Antibody variants against the ribonuclease VapC

The target was the ribonuclease VapC, with this sequence: MSAKPVSRYRNASGLLAALDSTHPEHEAAQEAIMAAGLLVMSPLLLAELDHVATRELGREAAVSAIDDIRGWMRRGRVSVPEITEGHLGIAQTVRSRYPALDLDLTDVVNVALAADYDTDAILTLDRRNFRAVRPLGHHKAFRVLPDDLPL

The starting antibody Fv was: VH: EVQLVESGGGLVQPGGSLRLSCAASGFTFSDSLMNWVRQAPGKGLEWVGEINTKANGGTTHYAESVKGRFTISRDDSKNSLYLQMNSLKTEDTAVYYCAREPLWVPRIGGYDPNGAPWGQGTTVTVSS VL: DIVMTQTPLSLSVTPGQPASISCKSSQSLDGRLFPAPLNWVLQKPGQSPQRLIYEVSNRDSGVPDRFSGSGSGTDFTLKISRVEAEDVGVYYCMQSSLDSTFGQGTKLEIK

The two are predicted to dock like this:
């Protein structure tokens, strides 16, 4: 088994858990999203979610999830920000800072967006990279949700 | 204080045209998705259509009963929403409200409670 | 288009007694990430509509706690635990997914 298929699903893992009622982390993922109040999704994460949801849950579930996100974008509960040349520059700097980690573009764009939104909260079930990477702003470490939710 | 004030209503003959305006204040109009809703005499509320923000493409959507006859537009520099009504029918007789789609405010964990989403309405009467 | 059906269409209640209004949608309003975008709107006599409840069960600021909303899927309910004279008006359920549609309204009167 190569690490490539696993790393390809890492960034959408928390959202997939929230969409799949049979997932062991389903309730915890939903709690993390509800507690955030605002869900920020990079366009890269959105594309990854569509692909992963199609494979794991089927086309109808993926189509429904995207329409749900459109509705919540209209109400301001979900934000899908533009990714600029500046974001990519910051993202590549982060990637070069951690050459031993298997960081993909979606990982490091999330680091850049977390700084933009002044947050330490990242929703993912694949915690290895976000335990190791330091946030760019004033935060000391990422809170990797739902694992780091208070009891 | 959030305010929406409709104007431009009146009496018009079938087949005629009328343009309604909605003046907005007390919120960031350019960030708001806006709706038109109408209420025929003695009847319930009926959604007429919407216009999205410029940032979201300024797209419009309409109820089937008015599609092709009504046009929604906005002028963000004047904090104004418009409804152009053409080919009017007697069933278009109603009070017309403009309404703001409530915007989620993360800091308070809820929708803006002072976002009074509805104006007082302006009356359109389509009669021979 | 999602059709919203309210029952009853008219309700006459003695002050201090409870009231309950049902709203059914022609298709599920459940969202997987967030609560259903199901709202309750009150139009008091001679006034513009005002929202009472958003996302099924959340009261807007200033709405008394005697109002509560519940439901999921296609079935939603607004309850008033003790009706007061100021509660008179027409209550609408409304979905706001990708468009907006209203129920027919329920007229609440004091007998």

All structures and binding effects described here were computed, and none was measured.

Round 1 put tryptophan in place of VL Glu55 (numbering runs sequentially along each chain), and the modelled interaction stayed about the same. This CDR-L2 glutamate had formed a salt bridge with VapC Arg77 and rested against Trp72. The tryptophan lay against the target's Trp72 and Met34 instead, while VH Trp104 lost hydrogen bonds to the target backbone. New nonpolar contact may have offset the polar losses. The starting sequence remained the working design.

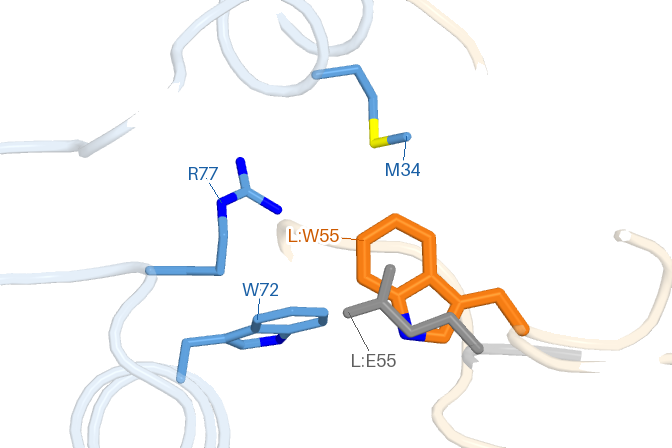
Tryptophan in place of VL Glu55, with the old side chain gray, the new one orange, and VapC Met34, Trp72 and Arg77 blue. In every panel, a dashed line is a polar contact in that particular model; the text follows the consensus of the predictions, so the two can differ.

Round 2 combined lysine in place of VL Gly31 with isoleucine in place of VL Ser97. The pair came out level in the prediction. In CDR-L1, the lysine turned a glancing contact with VapC Asp68 into a salt bridge and also reached Trp72. In CDR-L3, the isoleucine only grazed VapC Gly71 and lacked the serine's backbone hydrogen bond to Arg75. Gains and losses may have cancelled, and neither edit was kept.

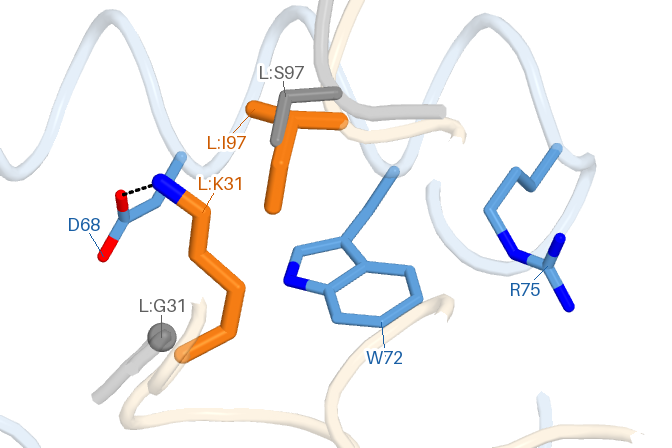
Lysine in place of VL Gly31 and isoleucine in place of VL Ser97, with VapC Asp68, Trp72 and Arg75.

Tryptophan in place of VH Tyr111, in round 3, also left the prediction essentially unchanged. The CDR-H3 tyrosine had skimmed VapC Trp72, Arg75 and Arg77, and the larger ring settled against Arg77. That closer contact apparently added little, so the tyrosine stayed.

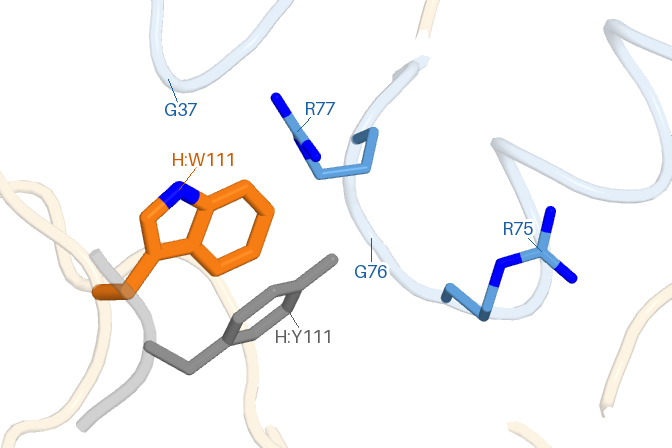
Tryptophan in place of VH Tyr111 near VapC Arg75, Gly76 and Arg77, with the old binder overlaid on the new pose.

Round 4 put tyrosine in place of VL Ser97, and the modelled interaction got stronger. Serine had held VapC Arg75 through a backbone hydrogen bond. Tyrosine preserved that bond, laid its ring against the target's helical residues Asp67 and Asp68, and hydrogen-bonded to both the backbone and side chain of Asp68. A long aromatic side chain tipped with a hydroxyl probably suited this polar stretch because it could cover the surface and bond to it at once. The edit entered the working design.

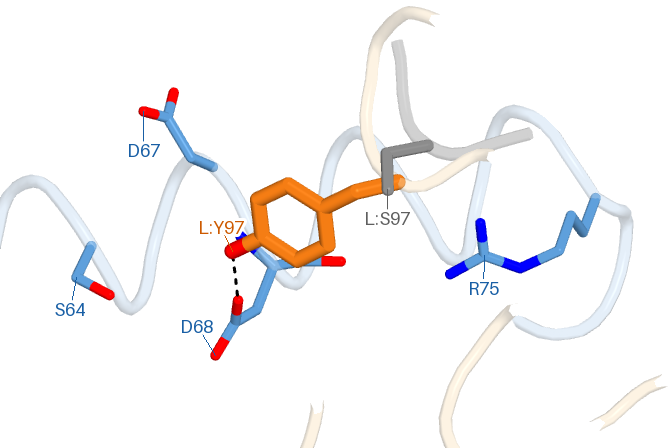
Tyrosine in place of VL Ser97, with VapC Ser64, Asp67, Asp68 and Arg75.

With glutamate in place of VH Trp104, round 5 came out behind in the prediction. The CDR-H3 tryptophan had leaned on VapC Arg77 and hydrogen-bonded to the backbones of Gly37 and Arg75. Glutamate exchanged these contacts for a salt bridge with Arg75 and a backbone hydrogen bond to Arg77. Matching the local positive charge seemed a poor substitute for the broad indole ring and its hydrogen-bond donor. Tryptophan was retained.

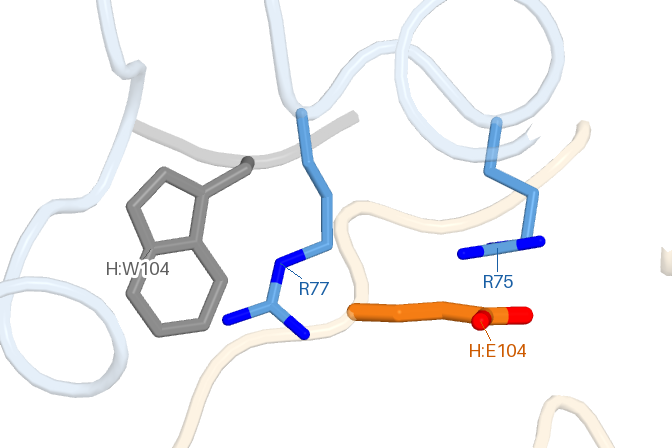
Glutamate in place of VH Trp104 beside VapC Arg75 and Arg77, with the old binder overlaid on the new pose.

Round 6 paired glutamine in place of VH Trp104 with tyrosine in place of VL Ser96. The modelled interaction got much weaker. Glutamine merely brushed VapC Arg75 and Gly76, making none of the tryptophan's hydrogen bonds. The new CDR-L3 tyrosine lay against VapC Arg75 but lost the serine's backbone bond to Arg74, and the antibody shifted on the target. Losing the tryptophan was a plausible cause given round 5, although the two effects could not be separated. Both edits were dropped.

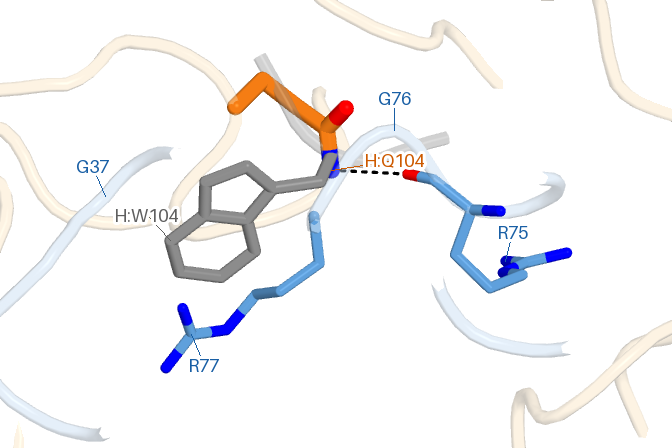
Glutamine in place of VH Trp104, with VapC Gly37, Arg75, Gly76 and Arg77.

In round 7, tryptophan in place of VL Pro35 made no appreciable difference to the prediction. The CDR-L1 proline had touched VapC Met34, whereas tryptophan met Gly71, Trp72 and Arg75. Next door, VL Phe34 gained contact with the target's Gln30 but lost Ile33, Trp72 and Arg77. One aromatic ring appeared to gain at the other's expense, and the working design kept its proline.

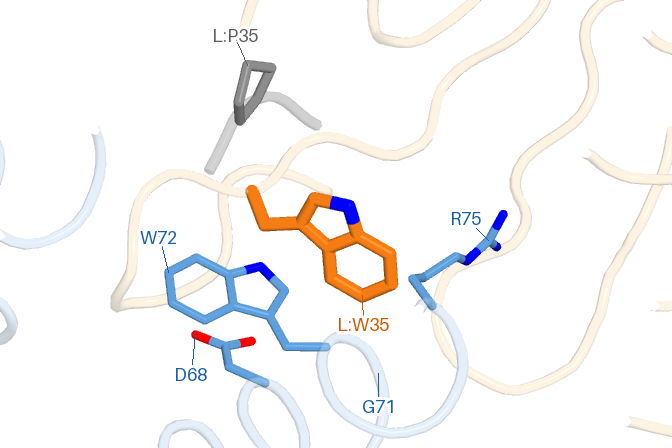
Tryptophan in place of VL Pro35 near VapC Gly71, Trp72 and Arg75, with the old binder overlaid on the new pose.

Round 8 tried lysine in place of VL Glu55 and came out far behind in the prediction. Glutamate had been paired with VapC Arg77, but the lysine variant could not be placed reliably on the target, so its contacts were unknown. Since neutral tryptophan had been tolerated here, repulsion between lysine and arginine was a likelier explanation than the missing salt bridge alone. The edit was discarded.

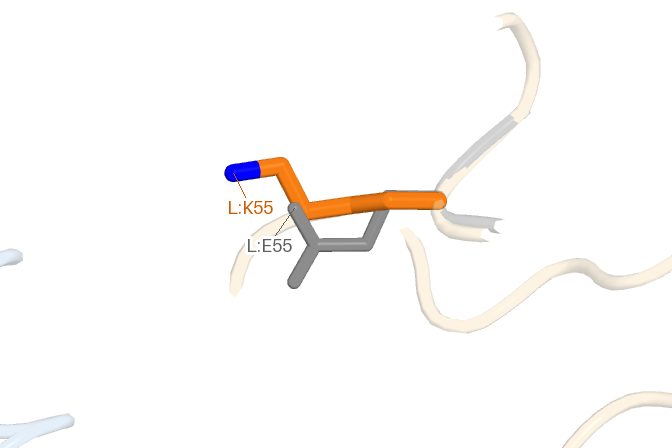
Lysine in place of VL Glu55, with the old binder overlaid on the new pose and no VapC residue near enough to draw.

Glycine went in place of VL Arg32 in round 9, and the modelled interaction got stronger. Before and after, this CDR-L1 position made a backbone hydrogen bond to VapC Gln30, so the contacts did not explain the gain. Glycine may have eased the loop's conformation or spared it the cost of accommodating a long, charged side chain. It joined VL Tyr97 in the working design.

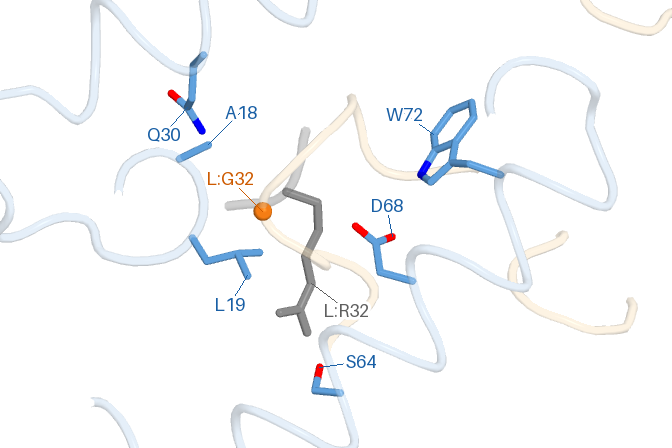
Glycine in place of VL Arg32, with VapC Leu19, Gln30, Ser64 and Asp68.

Round 10 put tyrosine in place of VH Leu103 and serine in place of VL Tyr97. Together they came out behind in the prediction. In CDR-H3, tyrosine kept the leucine's contact with VapC Arg75 and added Gly76. The serine made backbone hydrogen bonds to the target's Arg74 and Arg75 but no longer reached Asp67 or Asp68, and several VH contacts with Arg74 disappeared. Round 4 suggested that removing VL Tyr97 contributed, though the VH edit was never tested alone. Neither was carried forward.

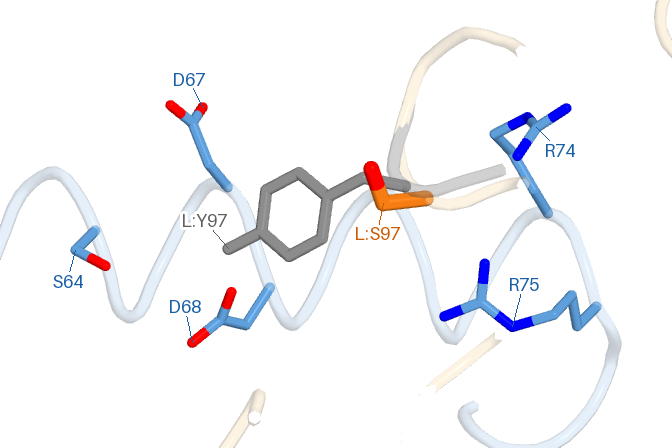
Serine in place of VL Tyr97, with VapC Asp67, Asp68, Arg74 and Arg75.

Round 11 brought leucine in place of VH Asn56 and isoleucine in place of VL Ser96, and this variant came out ahead in the prediction. The CDR-H2 leucine, like the asparagine, sat at the fringe of VapC Met73, Arg74 and Gly76. The isoleucine gave up a backbone hydrogen bond to VapC Arg74, kept the one to Arg75, and pressed against that arginine, whose long stem can suit a nonpolar neighbor.

Contacts around the target's Arg74 also changed. The framework residue VH His61 and the backbone of VL Leu98 gained hydrogen bonds to it, while VH Glu101 lost its salt bridge. The benefit could have come from either edit or both, and both entered the working design.

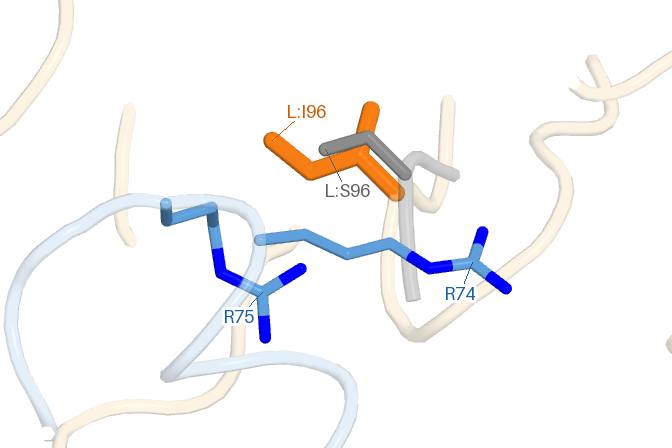
Isoleucine in place of VL Ser96, with VapC Arg74 and Arg75.

When round 12 put isoleucine in place of VH Leu56, the modelled interaction got weaker. Isoleucine made closer contact with VapC Arg74 than leucine had, but that arginine lost its salt bridge with VL Asp99 and the hydrogen bond from VH Asn52 to its backbone. Branching nearer the main chain may have disturbed this polar network. Leucine stayed.

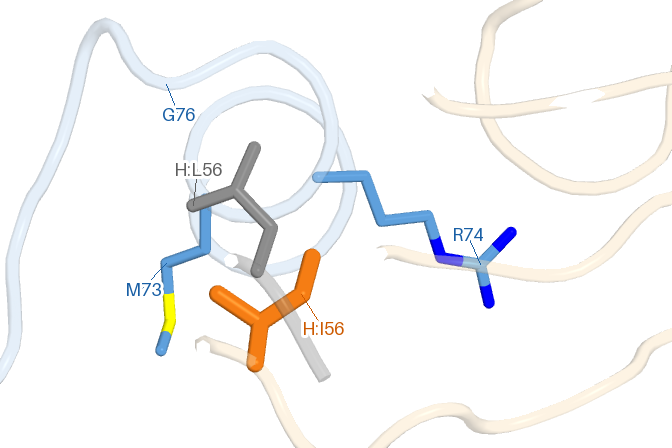
Isoleucine in place of VH Leu56, with VapC Met73, Arg74 and Gly76.

Round 13 put arginine back in place of VL Gly32 and came out behind in the prediction. The backbone hydrogen bond to VapC Gln30 persisted, and the arginine now touched the target's Leu19, hydrogen-bonded to Ser64 and formed a salt bridge with Asp68. Elsewhere, VL Ile96 lost its packing against VapC Arg75. These mostly attractive contacts did not account for the result, but it agreed with round 9: ordering the arginine and stripping away its water may have cost more than its bonds returned. Glycine was retained.

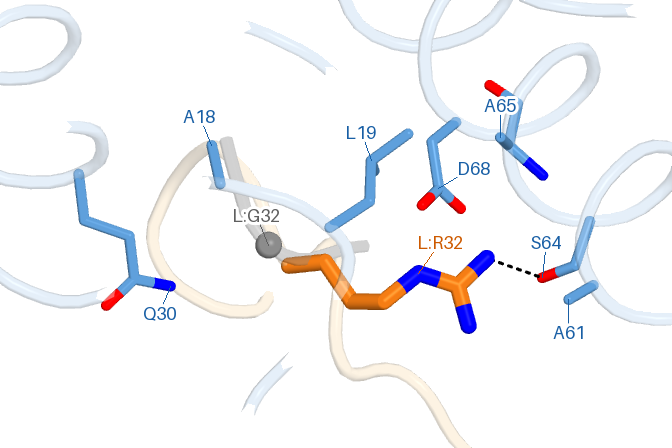
Arginine in place of VL Gly32, with VapC Leu19, Gln30, Ser64 and Asp68.

Tyrosine in place of VH Pro106 made the modelled interaction weaker in round 14. Proline had rested on Leu38 in a VapC strand, and tyrosine touched both Leu38 and Gly37. No lost contact explained the decline. Proline restricts the backbone, so it may have helped hold CDR-H3 in a suitable shape. The working design was unchanged.

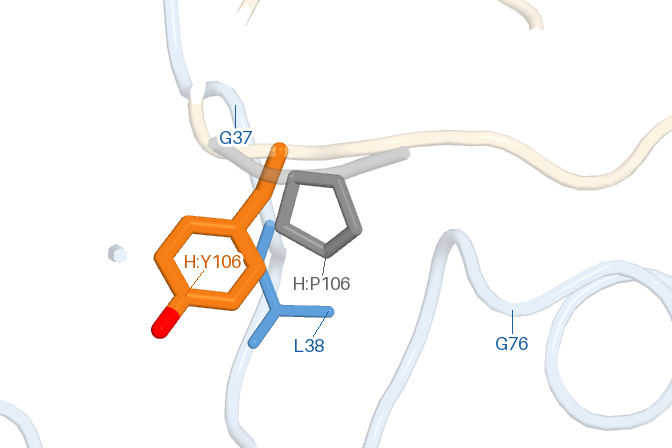
Tyrosine in place of VH Pro106, with VapC Gly37, Leu38 and Gly76.

Round 15 combined histidine in place of VH Asn52 with isoleucine in place of VL Leu33, and the pair fell behind in the prediction. In CDR-H2, histidine kept the hydrogen bond to the backbone of VapC Arg74 and also lay against that residue, while VH His61 and VL Leu98 stopped doing so. In CDR-L1, isoleucine retained contact with the target's Leu19 and Ile33 and added Ala18, Trp72 and a backbone bond to Gln30. Crowding around Arg74 was one possible cause, but neither edit was isolated. Both were set aside.

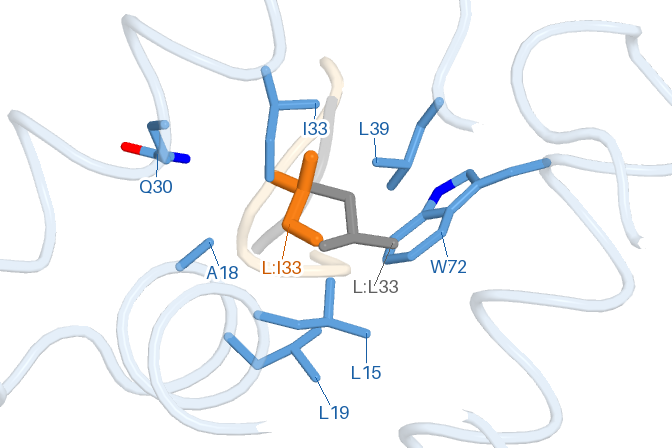
Isoleucine in place of VL Leu33, with VapC Ala18, Leu19, Gln30, Ile33 and Trp72.

The best design overall was the one from round 11, which came out far ahead of the start in the prediction and had a confidently modelled interface. It carried VH Leu56 together with VL Gly32, Ile96 and Tyr97.

Its sequence was: VH: EVQLVESGGGLVQPGGSLRLSCAASGFTFSDSLMNWVRQAPGKGLEWVGEINTKALGGTTHYAESVKGRFTISRDDSKNSLYLQMNSLKTEDTAVYYCAREPLWVPRIGGYDPNGAPWGQGTTVTVSS VL: DIVMTQTPLSLSVTPGQPASISCKSSQSLDGGLFPAPLNWVLQKPGQSPQRLIYEVSNRDSGVPDRFSGSGSGTDFTLKISRVEAEDVGVYYCMQIYLDSTFGQGTKLEIK

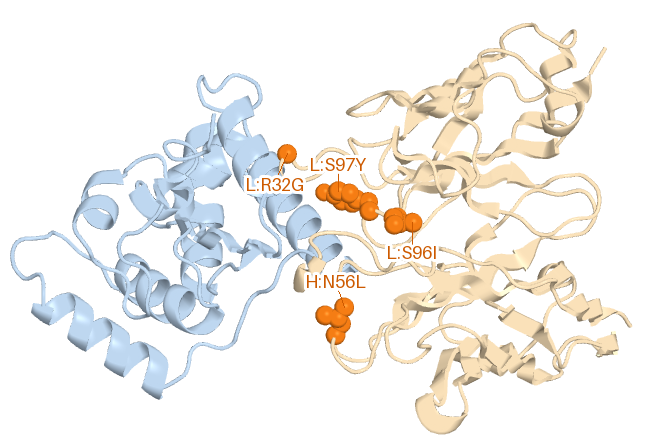
The final complex, with VapC pale blue, the antibody pale orange, and side chains that differ from the start as orange spheres.

The predictions favored a binder that surrounded VapC Arg74, Arg75 and Arg77 with both polar and nonpolar partners. Arg74 took salt bridges from VH Glu50 and VL Asp99, plus hydrogen bonds from VH Asn52 and His61. Arg75 lay against the nonpolar VH Leu103, VL Pro37 and VL Ile96 and bonded to the CDR-L3 backbone. Arg77 paired with VL Glu55 and supported the large ring of VH Trp104, which also bonded to the target backbone. Nearby, VL Leu33, Phe34 and Pro35 covered the hydrophobic surface formed by VapC Leu19, Ile33, Met34 and Trp72.

Among the variants tried, the predicted preferences were for tyrosine at VL 97 against VapC Asp67 and Asp68, glycine over arginine at VL 32, tryptophan at VH 104 and proline at VH 106. Leucine at VH 56 and isoleucine at VL 96 were favored as a pair. The predictions argued against a positive charge at VL 55, a smaller polar residue at VH 104, and edits such as isoleucine at VH 56 that displaced the partners of VapC Arg74. Extra contacts alone were a poor guide, since several variants gained them without any improvement in predicted binding.